# Designing a nanobody against a DUF4936 protein

The target is a DUF4936 domain-containing protein from Caldimonas.

Target sequence: MGTAALPPADRHLNACAVTSATPGSSADPAGTGGARTLFIYYRVASSQAAAARPAVEALQDRLREALPGLQTQLLRRPEEKDGQQTWMEIYSHPQGVSPQAQDRIEAAARELQALCPGPRHVEVFVACAS

Starting nanobody, numbered sequentially: QVQLVESGGGSVQAGGSLRLSCAASGVRGRILNMGWFRQAPGKQREFVAAITPSRGKLYYADSVKGRFTITRDNAKNTMYLQMDSLKPEDTAVYYCNALIVRGDVILAFYWGQGTQVTVSS

Modelled complex:
């Protein structure tokens, strides 16, 4: 996996370093409508799904404890394809999932690669408008 | 150091029962999940059952549902697998496993050495 590094550290550093810092942007940018929601999806072999589910659920339980107010979901596509399921982890917070929280969430999943070895695809969304 | 020790394996005729135990010691963090896997000769290790102590949620592989029951004694950090209506295809080395928090959100899997279960027809 030559380029399979999960969200590069520069995304984290870029979020911290690219601050516009204009005085007019002092409000909580992660408030209603602008709050970051994290979507992580990946493939799970159907033969591994029974082993993976308790581990992912335990991971999400720990993350909710470690990040107060964090909300989590675990979803899958209803259809299988080629013996694979597609799973989606969703992480949200009323104040938004900060880049630092995102780093912690992604780091926590590192041990799960043994059960879900394919790439984890990470997407961040905010509401289009309030 | 974390150690997981299985016991209770042995030989039994088809239709019989066995009860496995897994005792965890040396745990510094919190156990998030404990479970059982098994490996028959020439096959990949497969999931059998798991329990999440904080939620009391139970998970079973389809091949063992209705025959196996996982329980946990939270005070003793010991997990049990009651295996009823055993079949020759249940013959395997059974491994217990635990997912443990080692700091902040860093998780680690730990495995026992395994205990042999043999079911003769």
């Amino acid at each position: 996996m030559g380029t399979a590094a999960l969200p590069p550290a520069d995304r984290h550093l870029n979020a911290c370093a690219v601050t516009s810092a204009t005085p007019g942007s002092s409000a909580d940018p992660a408030g209603t409508g602008g709050a970051r929601t994290l979507f992580i999806y990946y493939r799970v072999a159907s033969s591994q799904a029974a082993a993976a589910r308790p581990a992912v659920e335990a991971l999400q339980d720990r993350l909710r404890e470690a990040l107060p107010g964090l909300q989590t979901q675990l979803l899958r596509r209803p259809e299988e394809k080629d013996g694979q399921q597609t799973w989606m982890e969703i992480y949200s917070h009323p104040q938004g999932v900060s880049p630092q929280a995102q780093d912690r969430i992604e780091a926590a999943a590192r041990e799960l690669q043994a059960l879900c070895p394919g790439p984890r695809h990470v997407e961040v969304f905010v509401a289009c408008a309030s | 150091q974390v150690q997981l020790v299985e016991s209770g394996g042995g030989s039994v005729q088809a239709g019989g029962s066995l009860r496995l135990s897994c005792a965890a010691s040396g745990v510094r963090g919190r156990i998030l999940n404990m479970g059982w896997f098994r490996q028959a000769p020439g096959k990949q290790r497969e999931f059998v059952a798991a329990i999440t102590p904080s939620r009391g949620k139970l998970y079973y592989a389809d091949s063992v549902k209705g025959r196996f029951t996982i329980t946990r004694d939270n005070a003793k950090n010991t997990m049990y697998l009651q295996m009823d209506s055993l079949k020759p295809e249940d013959t395997a080395v059974y491994y217990c496993n635990a997912l443990i928090v080692r700091g902040d959100v860093i998780l680690a899997f730990y495995w026992g050495q395994g205990t042999q279960v043999t079911v003769s027809s």

All structures and outcomes here are computed, and none has been tested experimentally.

## 1. What does R30G do in CDR1?

Predicted affinity is about level, so R30 stays. This arginine forms a salt bridge with target E65 but lies near the positive target R62. Glycine gives up both attraction and repulsion, which may cancel.

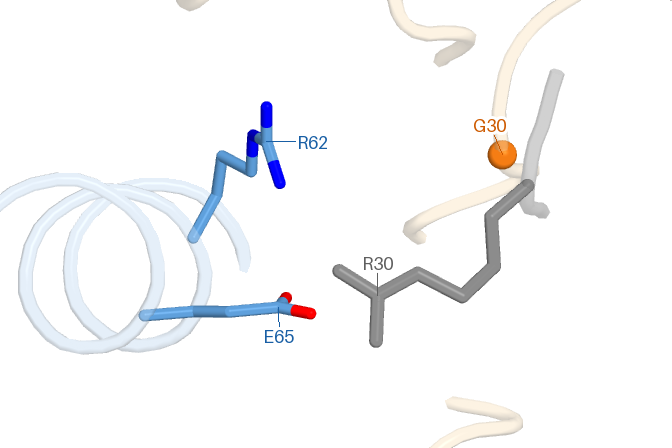
R30G beside target R62 and E65, with old side chains gray, new ones orange and target residues blue. Each close-up shows one of several predicted models, with close polar atoms joined by dashes; the text goes by what most predictions agree on, which may be fewer bonds.

## 2. How does I106L fare in CDR3?

Predicted affinity rises, and L106 is kept. Neither isomer touches the target steadily, so contacts do not explain the gain.

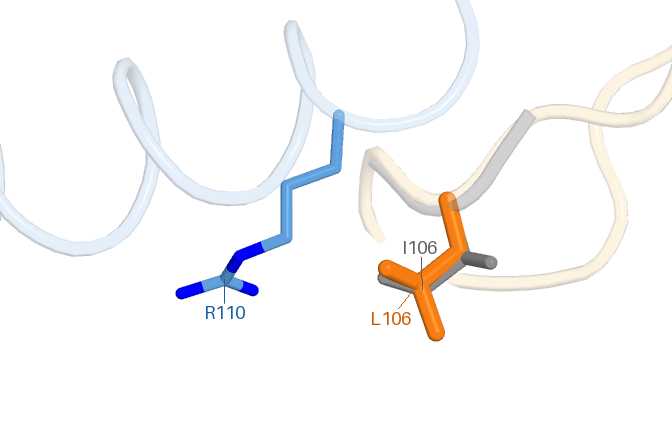
I106L with target R110.

## 3. What follows from K57Y+Y59D in CDR2?

The design comes out far behind in the prediction, with no reliable placement on the target. Binder K57 had paired with target E57, while binder Y59 lay against target R53, P54 and E57, hydrogen-bonding to the last. Replacing a positive charge and adding a negative one near that glutamate probably hurts, though the mutations cannot be separated.

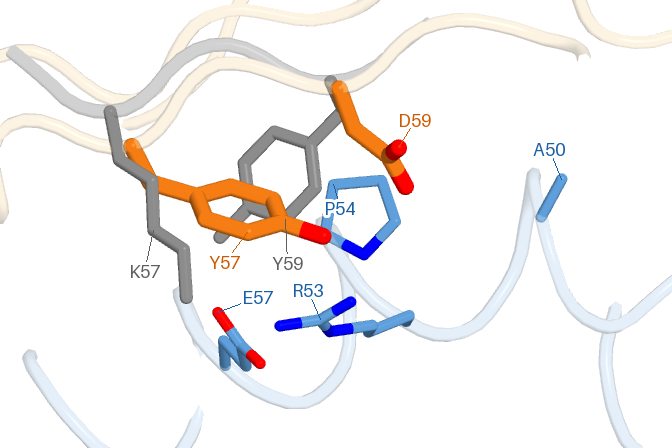
K57Y+Y59D laid onto the earlier pose, near target A50, R53, P54 and E57.

## 4. What about V105A+L107F in CDR3?

Predicted affinity falls sharply, and the binding pose is uncertain. Binder V105 had nestled among target L63, R104 and A108, and binder L107 against target L59. Alanine may leave a gap, or phenylalanine may crowd its neighbors.

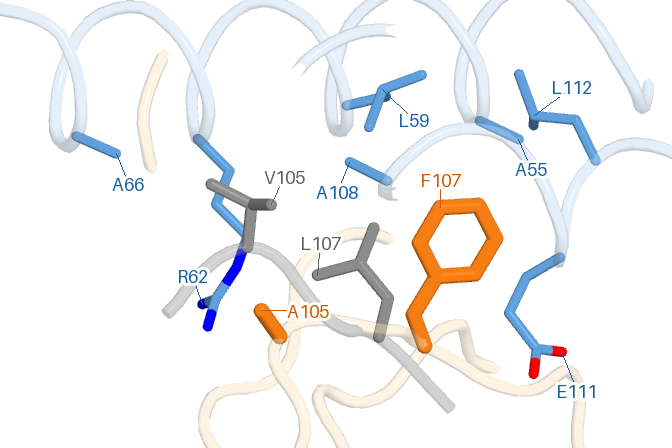
V105A+L107F with target L59, R62, A108 and nearby residues.

## 5. Where does K57N+V105F land?

It scores far below the best design so far, without a dependable pose. Asparagine cannot keep the CDR2 salt bridge to target E57, and an aromatic ring may be too large for the valine's niche by target L63. Either could be responsible.

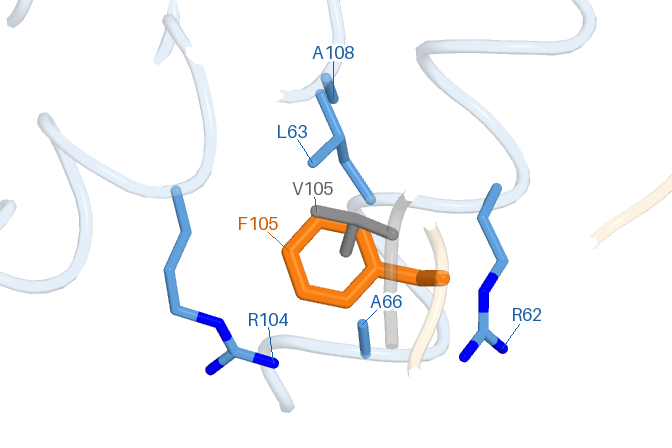
V105F laid onto the earlier pose, near target L63, R104 and A108.

## 6. What happens with L99Y+L107D in CDR3?

Predicted affinity is much lower, and no convincing complex emerges. Binder L99 had grazed target A55 and A58, and binder L107 had covered target L59. A bulky ring and a carboxylate both seem ill suited to this nonpolar patch.

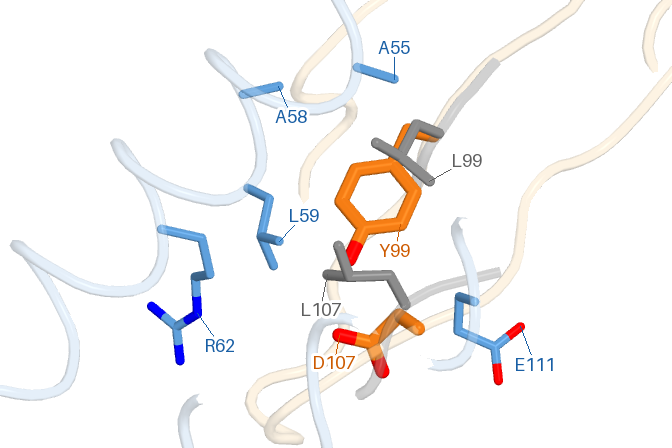
L99Y+L107D laid onto the earlier pose, near target A55, A58 and L59.

## 7. How does S54R+V105I compare?

It comes out behind in the prediction. In CDR2, serine had only brushed target D61, whereas arginine forms a salt bridge with target E65. In CDR3, isoleucine keeps target L63 but trades R104 and A108 for A66. That shift may cost more than the bridge earns.

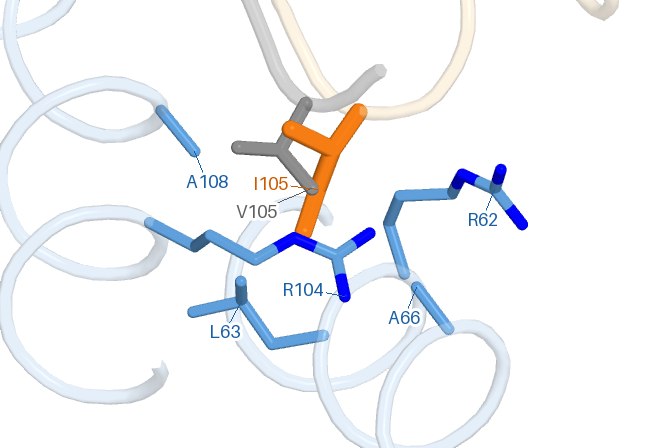
V105I with target L63, A66, R104 and A108.

## 8. What does V101A+V105M change?

Predicted affinity falls. Methionine retains the valine's partners and also reaches target L67, but binder A101 only skims target R62, where V101 had packed. Binder L107 also loses its hold on target L59. Extra reach at one spot apparently fails to offset looser CDR3 packing elsewhere.

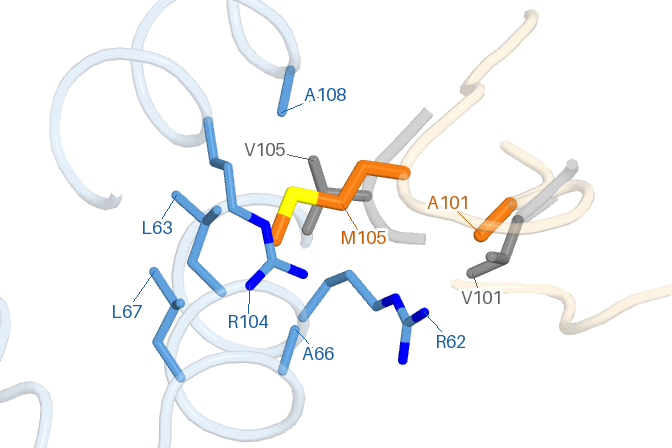
V101A+V105M with target R62, L63, L67, R104 and A108.

## 9. What comes of L32M+Y59G?

The design scores far below the best design so far, and its position on the target is unresolved. In CDR1, L32 had rested on target R62. In CDR2, glycine removes the ring that covered target P54 and the hydroxyl suited to bonding with E57. Both designs lacking Y59 fare badly, which suggests it matters, although each carries another mutation.

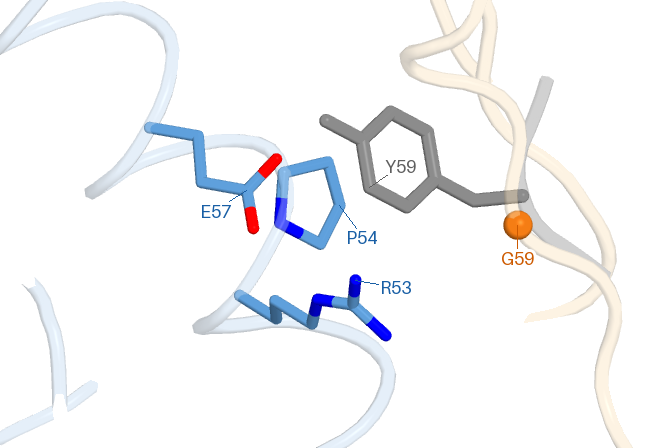
Y59G laid onto the earlier pose, near target R53, P54 and E57.

## 10. And R30S+V101A?

Predicted affinity drops steeply. Binder S30 loses the salt bridge to target E65, while A101 still packs against target R62. As in design 8, binder L107 comes away from target L59. Since R30G alone was neutral, suspicion falls on V101A, but these contacts do not explain so large a drop.

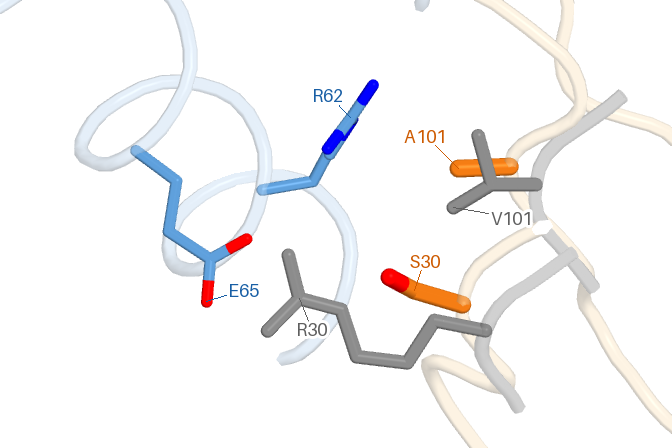
R30S+V101A with target R62 and E65.

## 11. What is the effect of R28T+G103A?

This design comes out ahead in the prediction, and both mutations carry forward. Position 28 in CDR1 has no lasting target contact either way, and position 103 in CDR3 gives up a faint touch on target R62. Binder L99 now packs against target A55. Alanine, less flexible than glycine, may steady the loop, but neither mutation is tested alone.

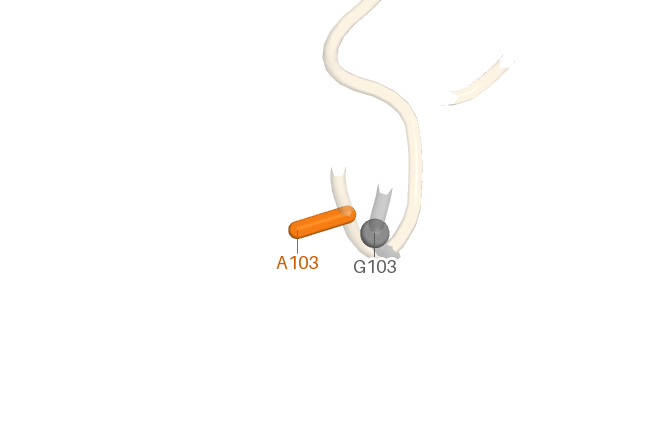
G103A, with no target residue close enough to draw.

## 12. How does N33A+A108K turn out?

Predicted affinity is much higher, and the pair is kept. In CDR1, N33 had lightly touched target P54 and A58, and alanine grazes only A58. In CDR3, lysine lies against target E111, which the old alanine scarcely reached, while binder L106 loses a contact with target A107. A positive side chain suits a glutamate neighbor, though no salt bridge appears. Removing a polar amide beside nonpolar residues could also help.

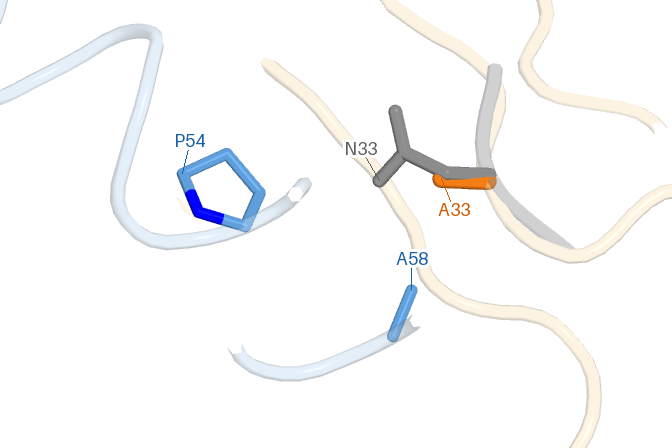
N33A with target P54 and A58.

## 13. What does K108R do?

Predicted affinity is essentially unchanged, so lysine stays. Arginine makes only glancing contact with target E111 yet does as well, hinting that charge matters more here than close packing.

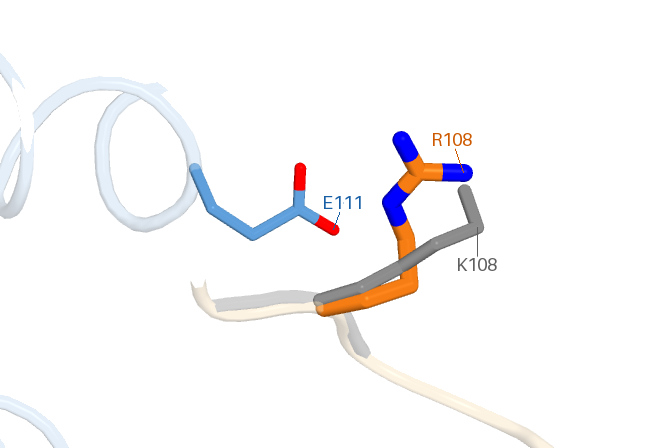
K108R with target E111.

## 14. Where does S54A+L107A leave the design?

Predicted affinity is lower. Position 54 in CDR2 has no stable target contact before or after. In CDR3, leucine's packing against target L59 dwindles to alanine's light touch on L59 and E111. Lost nonpolar contact is a plausible cause, but the serine's removal may matter too.

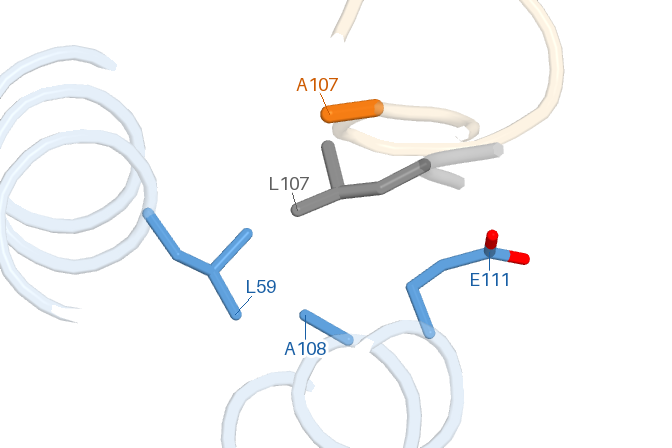
L107A with target L59, A108 and E111.

## 15. What about R102I+L107A?

It scores above the best design so far, and both mutations are kept. Binder A107 again only brushes target L59 and E111, and position 102 makes no steady contact with either side chain. The rest of CDR3 adjusts: binder L99 gains target L59, binder L106 regains target A107, and binder F109 trades target L112 for A114. With L107A shared by design 14, the difference lies in adding I102, retaining S54, or both. L99 may compensate for the missing leucine.

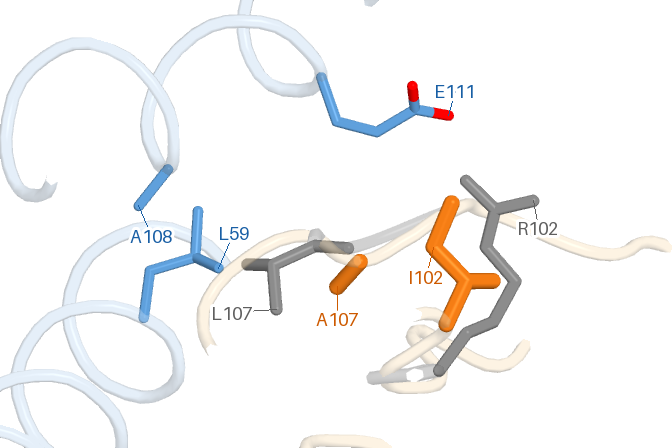
R102I+L107A with target L59, A108 and E111.

## What does this target want from a binder?

Design 15 is the best overall, with a confidently modelled interface and predicted affinity far above the start. It carries R28T+N33A+R102I+G103A+I106L+L107A+A108K.

Final sequence: QVQLVESGGGSVQAGGSLRLSCAASGVTGRILAMGWFRQAPGKQREFVAAITPSRGKLYYADSVKGRFTITRDNAKNTMYLQMDSLKPEDTAVYYCNALIVIADVLAKFYWGQGTQVTVSS

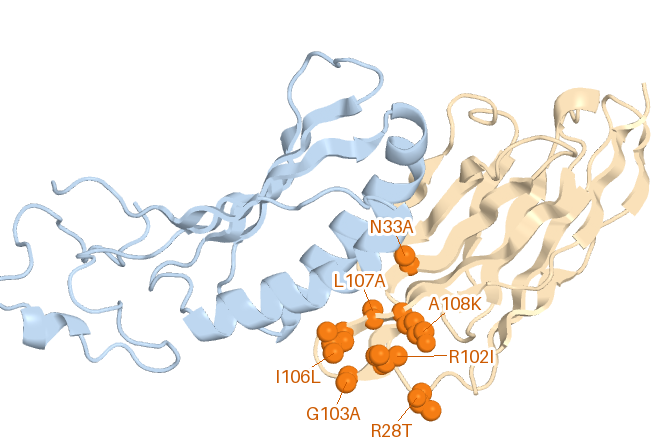
The final complex, with the target pale blue, the binder pale orange and mutated side chains as orange spheres.

The predictions favor nonpolar packing along the target's helices, flanked by complementary charges. Binder F37 and F47, both framework residues, cover target A51, and F109 lies on target A55, E111, A114 and L115. Binder R55 pairs with target E57 and D61, and binder D104 with target R104. None of these binder positions is varied, so their support is structural only.

Among the varied binder positions, the predictions favor tyrosine at 59 over target P54, lysine at 57 beside target E57, valine at 105 against target L63, and leucine at 99 on target A55 and L59. They also favor keeping V101, and placing lysine or arginine at 108 near target E111, together with alanine at 33. Position 107 can shrink to alanine in a suitable context, and mutations without direct contacts, such as I106L, can help.

They argue against stripping Y59, resizing V105, or putting an acid or aromatic ring at 107. Most of this evidence comes from paired mutations, so these preferences remain inferences.